The target is arsenate reductase from Bacteroidota.

Target sequence: MRTFFYLSSCDTCKRIMKTLNLDSAIEQIDIKKNPLNEYQLDELFKLSKNYEVLFSKRAQLYKQRGFKDKVLNDTDYRMLILEHYTFLKRPILIYDKRIYIGNSSKVVEALKAFLDEQ

Starting nanobody, numbered sequentially along the chain: EVQLLESGGGLVQPGGSLRLSCAASGFTFSNYAMSWVRQAPGKGPEWVSGIFSQSQGTYYADSVKGRFTISRDNSKNTLYLQMNSLRAEDTAVYYCARTLGLLSLEGIDYRGQGTLVTVSS

The predicted pose of the binder on its target:
């Protein structure tokens, strides 16, 4: 699976994408238009090893639903990511057996270095 | 304030059908998963069915799978439960419930007053 998940309404995602060498063989998916299905999320899970690392606590619904004061297990994170696109961390690249999750400078630098070598 | 108002309950013969409705107000309905919960006389509550905020997934308890269909209309702020092939054991008060995205009893933060469904000859 060679797929780049992003959010087109996210300025940070768009700025990062401009710096990346995204080859035409990498499928680009706007998660608002095409929210993750169970298959796609399970493929991410195989590499991330848990759903919490894929989960965005920055989502507006996370605050609105009061989840900060609740104990969530890994199944809860899976169900929430499938329920609403804003719960998925972005951007995410899955490339064969490699995964890059989120927008931290360390992740973005590693992502760019990998893509430039391909 | 969150308000959930169920309707459509009543008396029906075994094998019959009913459609429950739930009118939602006081929150952005399209942002929340929703559930149906039922409570039979003298029993604890039982989670029946759930639906994601944009209808992208529907889920059912084994006891109702294949007979009940959950749906929603976000433009009308309304949740539905189509109940077919009703049995005596489906007799219960049915509650509309707002769900935090956790499709279980533990995921529910608000429920309505309920509507009684009686399945009897």
């Amino acid at each position: 699976m060679r797929t780049f998940f992003y959010l087109s309404s996210c300025d940070t995602c768009k700025r990062i994408m401009k710096t990346l060498n995204l080859d035409s063989a990498i499928e680009q998916i706007d998660i608002k238009k095409n929210p993750l299905n169970e298959y796609q999320l399970d493929e991410l899970f195989k590499l991330s090893k848990n759903y919490e690392v894929l989960f965005s606590k920055r989502a507006q619904l996370y605050k609105q639903r009061g989840f900060k004061d609740k104990v969530l297990n890994d199944t809860d994170y899976r169900m929430l990511i499938l329920e609403h696109y804003t719960f998925l961390k972005r951007p995410i690249l899955i490339y064969d057996k490699r995964i890059y999750i989120g927008n931290s400078s360390k992740v973005v630098e590693a992502l760019k270095a990998f893509l430039d070598e391909q | 304030e969150v308000q959930l108002l169920e309707s459509g309950g009543g008396l029906v013969q075994p094998g019959g059908s009913l459609r429950l409705s739930c009118a939602a107000s006081g929150f952005t309905f399209s942002n929340y998963a929703m559930s149906w919960v039922r409570q039979a006389p003298g029993k604890g509550p039982e989670w029946v069915s759930g639906i994601f905020s944009q209808s992208q997934g529907t889920y059912y308890a084994d006891s109702v799978k294949g007979r009940f269909t959950i749906s929603r209309d976000n433009s009308k702020n309304t949740l539905y439960l189509q109940m077919n092939s009703l049995r005596a054991e489906d007799t219960a008060v049915y509650y509309c419930a707002r769900t935090l995205g956790l499709l279980s009893l533990e995921g529910i933060d608000y429920r309505g007053q309920g509507t009684l469904v009686t399945v009897s000859s």

All structures and binding effects described here are computed predictions, not measurements.

## Variant 1: Gly101 to Ala

Mutating Gly101 to Ala in the nanobody's CDR3 loop lowers computed binding. The glycine only grazes target residues Arg65, Met79 and Leu80. Alanine adds a methyl group and restricts the backbone, but this variant cannot be placed reliably on the target, so the cause is unclear. The starting design remains the baseline.

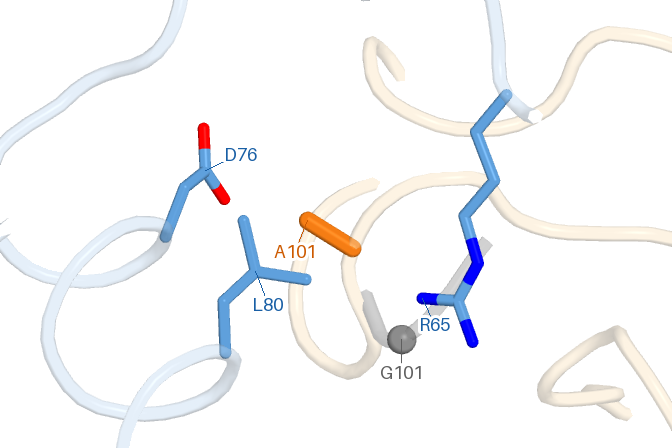
Gly101 to Ala near target Arg65, Asp76 and Leu80, with the old side chain in gray, the new in orange and target residues in blue. Dashes in these pictures mark polar contacts in a single prediction; some don't hold up in repeat predictions, and the text doesn't count them.

## Variant 2: Ala33 to Ser

Ala33 to Ser, in CDR1, is predicted to destabilize the complex and is dropped. The alanine rests against target Glu83. Serine's hydroxyl may be costly to bury without a well-placed partner, though the new interface is too uncertain to show this.

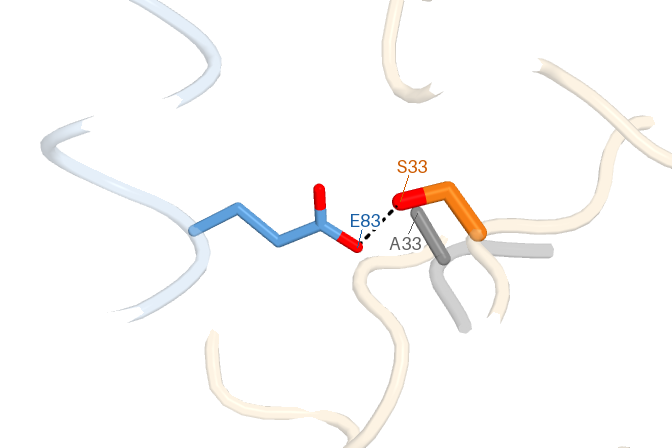
Ala33 to Ser beside target Glu83.

## Variant 3: Tyr32 to Asp and Ser53 to His

Computed binding goes down when Tyr32 to Asp in CDR1 is paired with Ser53 to His in CDR2. In the baseline, Tyr32 brushes target Gln64, Arg65 and Glu83, while Ser53 hydrogen-bonds to that glutamate. Aspartate could repel the glutamate, and histidine could be too bulky to replace the serine. With no dependable structure, neither can be singled out, and both are discarded.

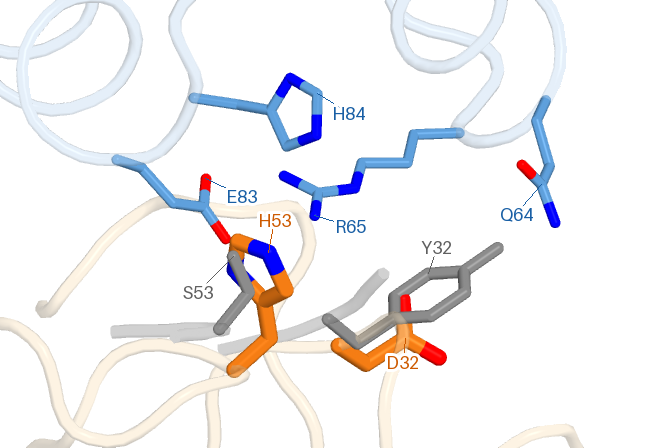
Tyr32 to Asp and Ser53 to His with target Gln64, Arg65, Glu83 and His84.

## Variant 4: Tyr32 to Trp and Gly101 to Val

Together, Tyr32 to Trp and Gly101 to Val are predicted to stabilize the complex. Both positions previously made only glancing contact. Now Trp32 lies against target Arg65, and Val101 nestles against target Phe67, Asp76 and Leu80. This added packing plausibly outweighs the contacts lost between nanobody Ala33 and target Glu83, and between nanobody Leu102 and target Asp76. This variant alone cannot divide the credit, and both mutations enter the baseline.

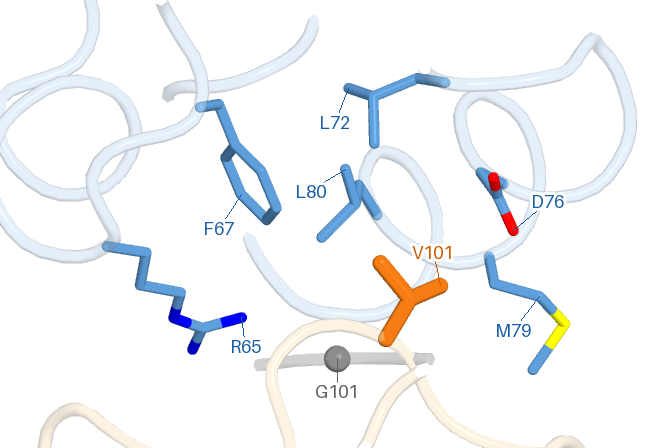
Gly101 to Val among target Arg65, Phe67, Leu72, Asp76, Met79 and Leu80.

## Variant 5: Leu103 to Ile

With Leu103 to Ile in CDR3, computed binding falls. Both isomers pack against target Met79, so the contacts do not explain the difference. Isoleucine branches closer to the backbone, which may suit this loop less well. Leucine stays.

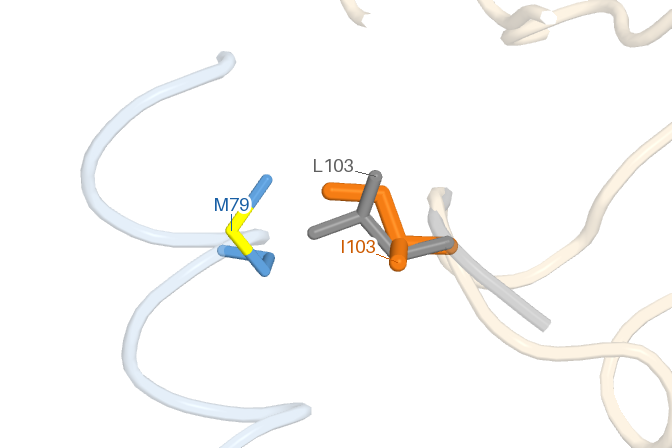
Leu103 to Ile beside target Met79.

## Variant 6: Phe52 to Leu

Phe52 to Leu, in CDR2, is predicted to destabilize the complex strongly. The phenyl ring spans target Met79, Leu82 and Glu83, whereas the leucine variant finds no convincing binding position. Leucine is also hydrophobic, so the breadth and flatness of the ring probably matter. The baseline keeps phenylalanine.

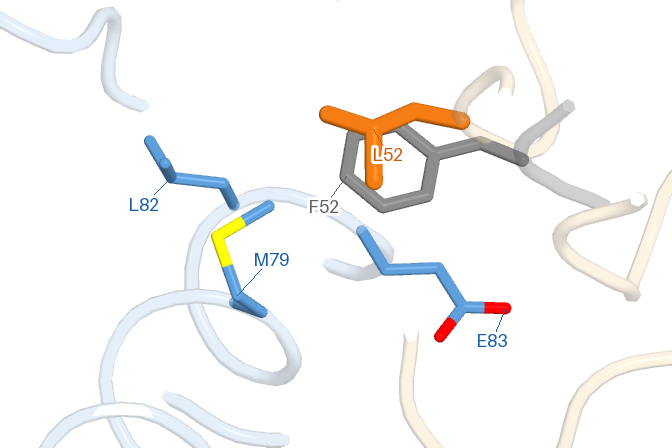
Phe52 to Leu with target Met79, Leu82 and Glu83.

## Variant 7: Gln54 to Ser

Computed binding goes up sharply with Gln54 to Ser in CDR2, and this variant becomes the baseline. Neither residue makes lasting contact with the target, and nanobody Gln56 even loses its hydrogen bond to the backbone of target Glu83. The contacts therefore leave the gain unexplained. One possibility is that the smaller residue helps CDR2 adopt a favorable shape.

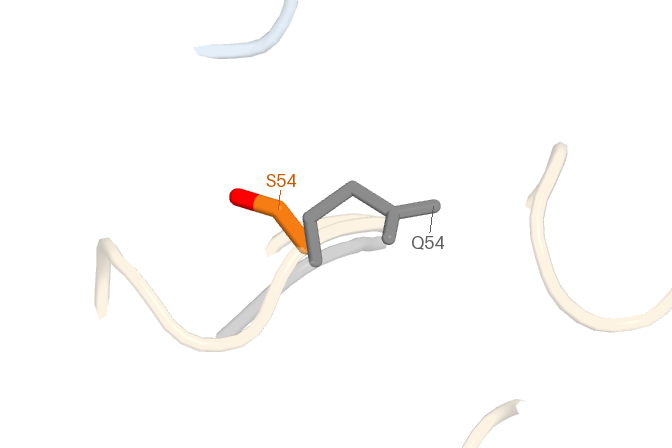
Gln54 to Ser, with no target residue close enough to draw.

## Variant 8: Ser53 to His and Tyr59 to Val

Combining Ser53 to His with Tyr59 to Val in CDR2 sends computed binding far down. In the current baseline, Ser53 hydrogen-bonds to target Glu83 through both backbone and side chain, and Tyr59 leans on target Met79. Histidine may crowd the glutamate and valine may fall short of the methionine, but the modelled arrangement is unreliable and the effects cannot be separated. Neither mutation is kept.

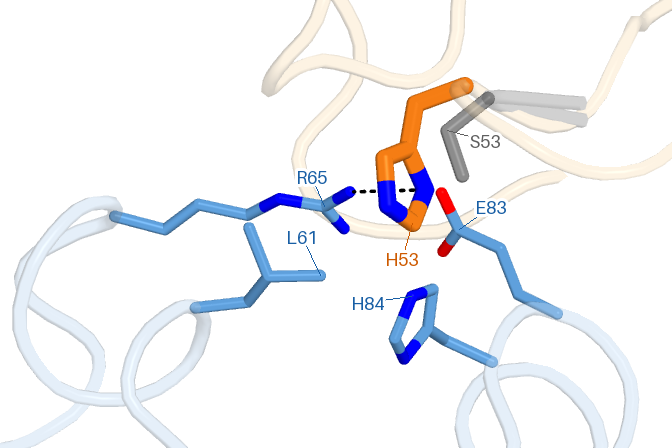
Ser53 to His near target Leu61, Arg65, Glu83 and His84.

## Variant 9: Trp32 to Tyr

Trp32 to Tyr, which restores the starting residue, is predicted to stabilize the complex and is carried forward. Tyrosine preserves the packing against target Arg65 and adds a hydrogen bond to the backbone of target Gln64, a likely source of the gain.

The reversal also suggests that Val101 drove the improvement in variant 4, although nanobody position 54 has changed since then. A favorable pair can conceal an unhelpful member.

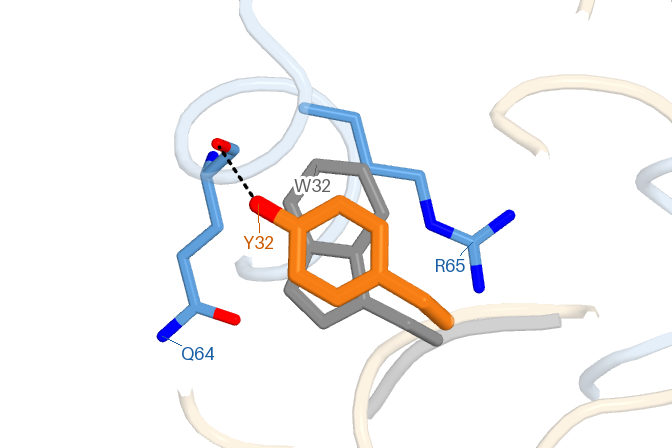
Trp32 to Tyr beside target Gln64 and Arg65.

## Variant 10: Glu106 to Ser

Glu106 to Ser, in CDR3, leaves computed binding essentially unchanged. Neither side chain engages the target consistently, which may be why removing the negative charge matters so little. The baseline retains glutamate.

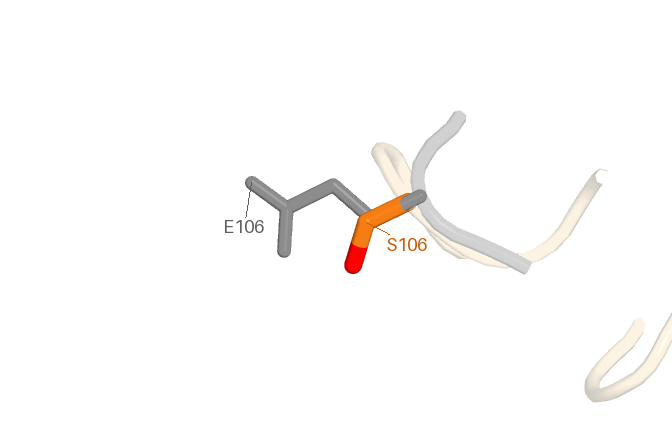
Glu106 to Ser, with no target residue near enough to show.

## Variant 11: Tyr59 to Leu

A large predicted destabilization follows from Tyr59 to Leu, so tyrosine stays. Its ring packs against target Met79, and with leucine the nanobody's placement becomes uncertain. Methionine often interacts favorably with aromatic rings. Losing that pairing could explain this result and may also have contributed with valine in variant 8.

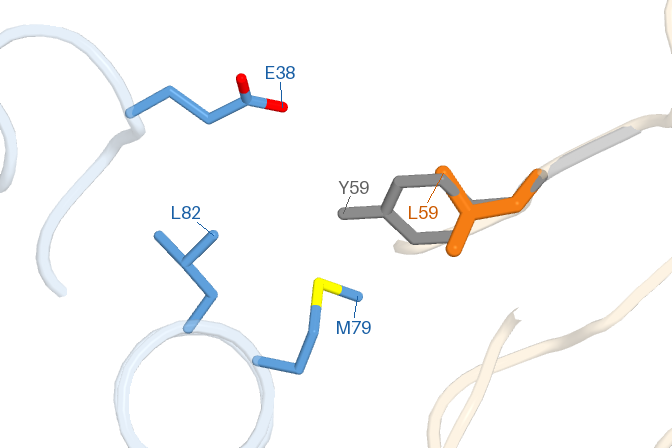
Tyr59 to Leu, overlaid on the baseline pose, with target Glu38, Met79 and Leu82.

## Variant 12: Leu102 to Tyr

Computed binding drops steeply with Leu102 to Tyr in CDR3, and the mutation is rejected. The leucine only skims target Met79, and the variant yields no trustworthy complex, so the contacts do not account for so large a loss. The bigger, more rigid ring might crowd the interface or reshape the loop.

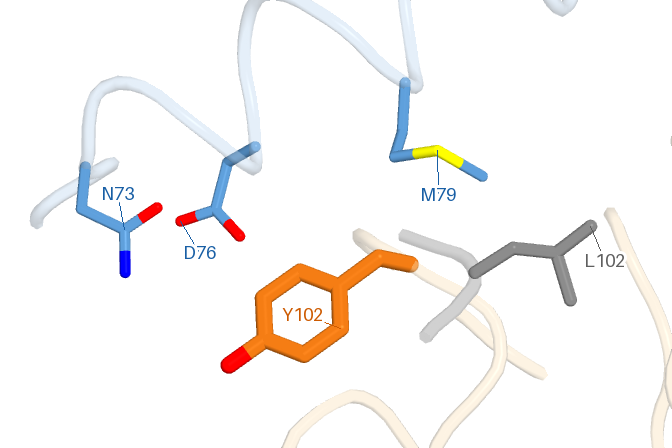
Leu102 to Tyr near target Asn73, Asp76 and Met79.

## Variant 13: Tyr32 to His and Phe52 to Met

Tyr32 to His together with Phe52 to Met is predicted to destabilize the complex greatly, and the baseline stands. Tyr32 normally engages target Gln64 and Arg65, while Phe52 covers target Met79, Leu82 and Glu83. The new contacts cannot be assigned with confidence. Histidine has less reach than tyrosine, and methionine, like leucine earlier, lacks phenylalanine's flat face, so either or both could be responsible.

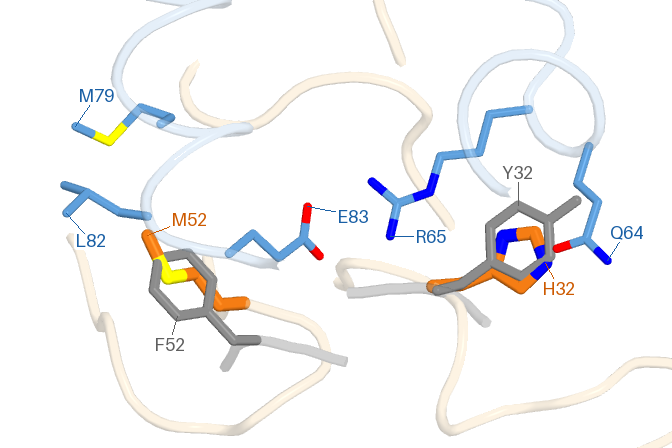
Tyr32 to His and Phe52 to Met with target Gln64, Arg65, Met79, Leu82 and Glu83.

## Variant 14: Val101 to Ile

Changing Val101 to Ile brings computed binding down, so valine is retained. Both residues contact target Phe67, Asp76 and Leu80, leaving no obvious cause. Read alongside the alanine result, this suggests a narrow size preference: alanine may restrict the loop without filling the space, while isoleucine may overfill it.

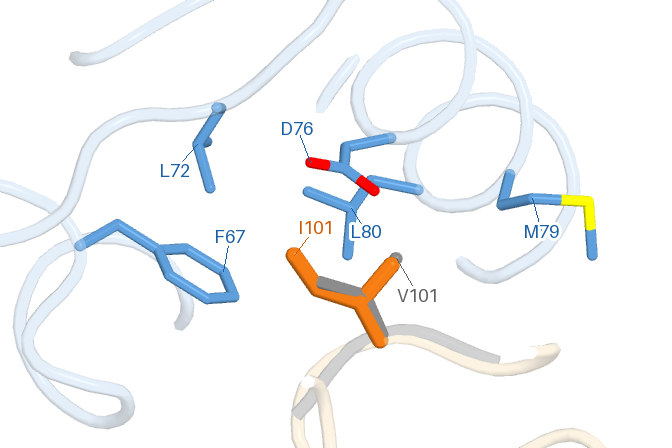
Val101 to Ile among target Phe67, Leu72, Asp76, Met79 and Leu80.

## Variant 15: Leu100 to Asp and Val101 to Trp

The CDR3 pair Leu100 to Asp and Val101 to Trp lowers computed binding severely and is not adopted. Leu100 packs against target Arg65, Phe67 and Lys70, and its backbone hydrogen-bonds to the arginine. Val101 occupies the adjoining patch. The variant has no well-defined binding mode. Aspartate might seem to suit the nearby positive charges, but it gives up nonpolar surface, and tryptophan is far bulkier than the already disfavored isoleucine. Either could cause the loss.

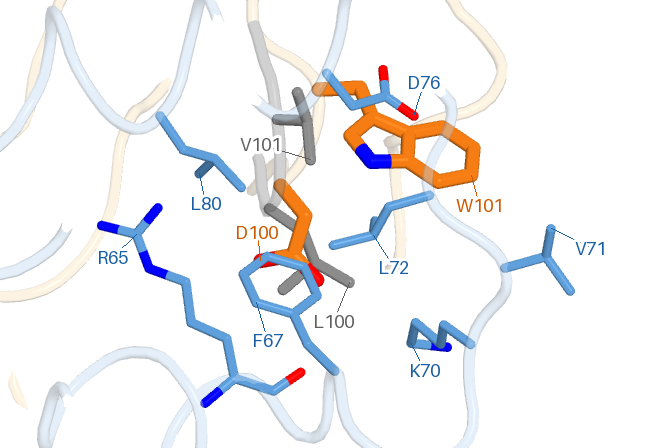
Leu100 to Asp and Val101 to Trp, overlaid on the baseline pose, with target residues including Arg65, Phe67, Lys70, Asp76 and Leu80.

## Variant 16: Ser53 to Val

Ser53 to Val is predicted to be highly destabilizing, and serine remains. The hydrogen bonds to target Glu83 disappear, leaving valine in only faint contact with target Arg65, Glu83 and His84. Valine has no hydroxyl to offer a carboxylate. A need for a small hydrogen-bond donor would fit this result and both variants carrying histidine here.

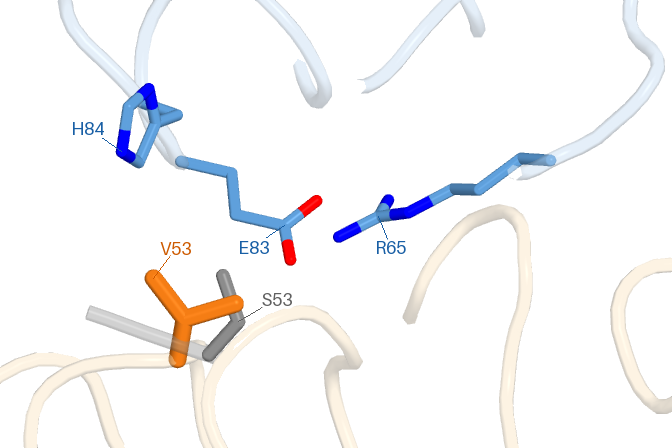
Ser53 to Val near target Arg65, Glu83 and His84.

## Variant 17: Asn31 to Val and Tyr32 to Asn

Computed binding goes down sharply with Asn31 to Val and Tyr32 to Asn in CDR1. Val31 keeps the packing against target Leu61 and the backbone hydrogen bond to target Arg65, but loses asparagine's bond to target Gln64. Asn32 gives up tyrosine's bond to the backbone of that glutamine and only brushes target Arg65 and Glu83. Both mutations remove contacts, so both may contribute, and neither is kept.

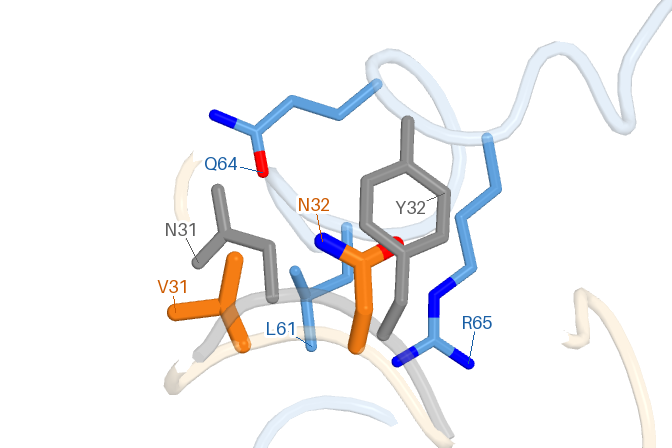
Asn31 to Val and Tyr32 to Asn with target Leu61, Gln64 and Arg65.

## What the predictions favor

The best design is variant 9, which differs from the start by Gln54 to Ser and Gly101 to Val. Its computed binding is far higher, and its interface is modelled with confidence.

Final sequence: EVQLLESGGGLVQPGGSLRLSCAASGFTFSNYAMSWVRQAPGKGPEWVSGIFSSSQGTYYADSVKGRFTISRDNSKNTLYLQMNSLRAEDTAVYYCARTLVLLSLEGIDYRGQGTLVTVSS

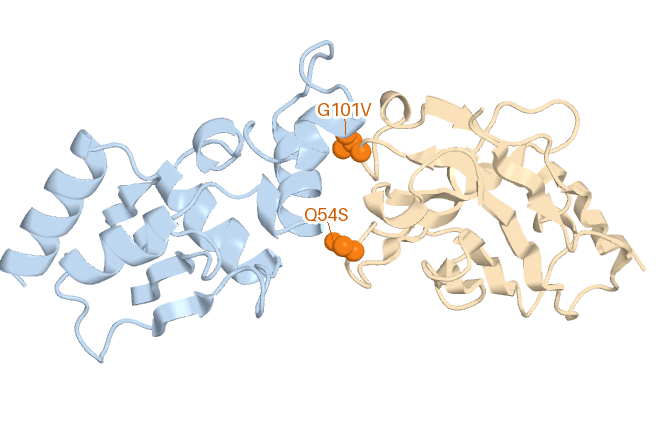
The final complex, with the target in pale blue, the nanobody in pale orange and side chains that differ from the start as orange spheres.

The predictions favor closely fitted nonpolar side chains over the target's hydrophobic surface. In CDR3, that means Leu100 against target Arg65, Phe67 and Lys70, a valine at 101 against target Phe67, Asp76 and Leu80, and Leu103 against target Met79. In CDR2, the aromatic rings of Phe52 and Tyr59 are preferred around the same methionine.

At the polar sites, they favor well-placed hydrogen bonds. Target Glu83 pairs with the nanobody's small Ser53 and the backbone of its Ala33, while target Gln64 and Arg65 pair with the nanobody's Asn31 and Tyr32. Serine is also preferred to glutamine at nanobody position 54, despite making no steady contact.

The changes to avoid in the nanobody, by these predictions, are aliphatic replacements for the rings at 52 and 59, bulkier residues at 53, tyrosine at 102, and departures from tyrosine at 32, though most of the last were tested only in pairs. Even isoleucine at 101 or 103 lowers computed binding, so shape appears to matter here as well as hydrophobicity.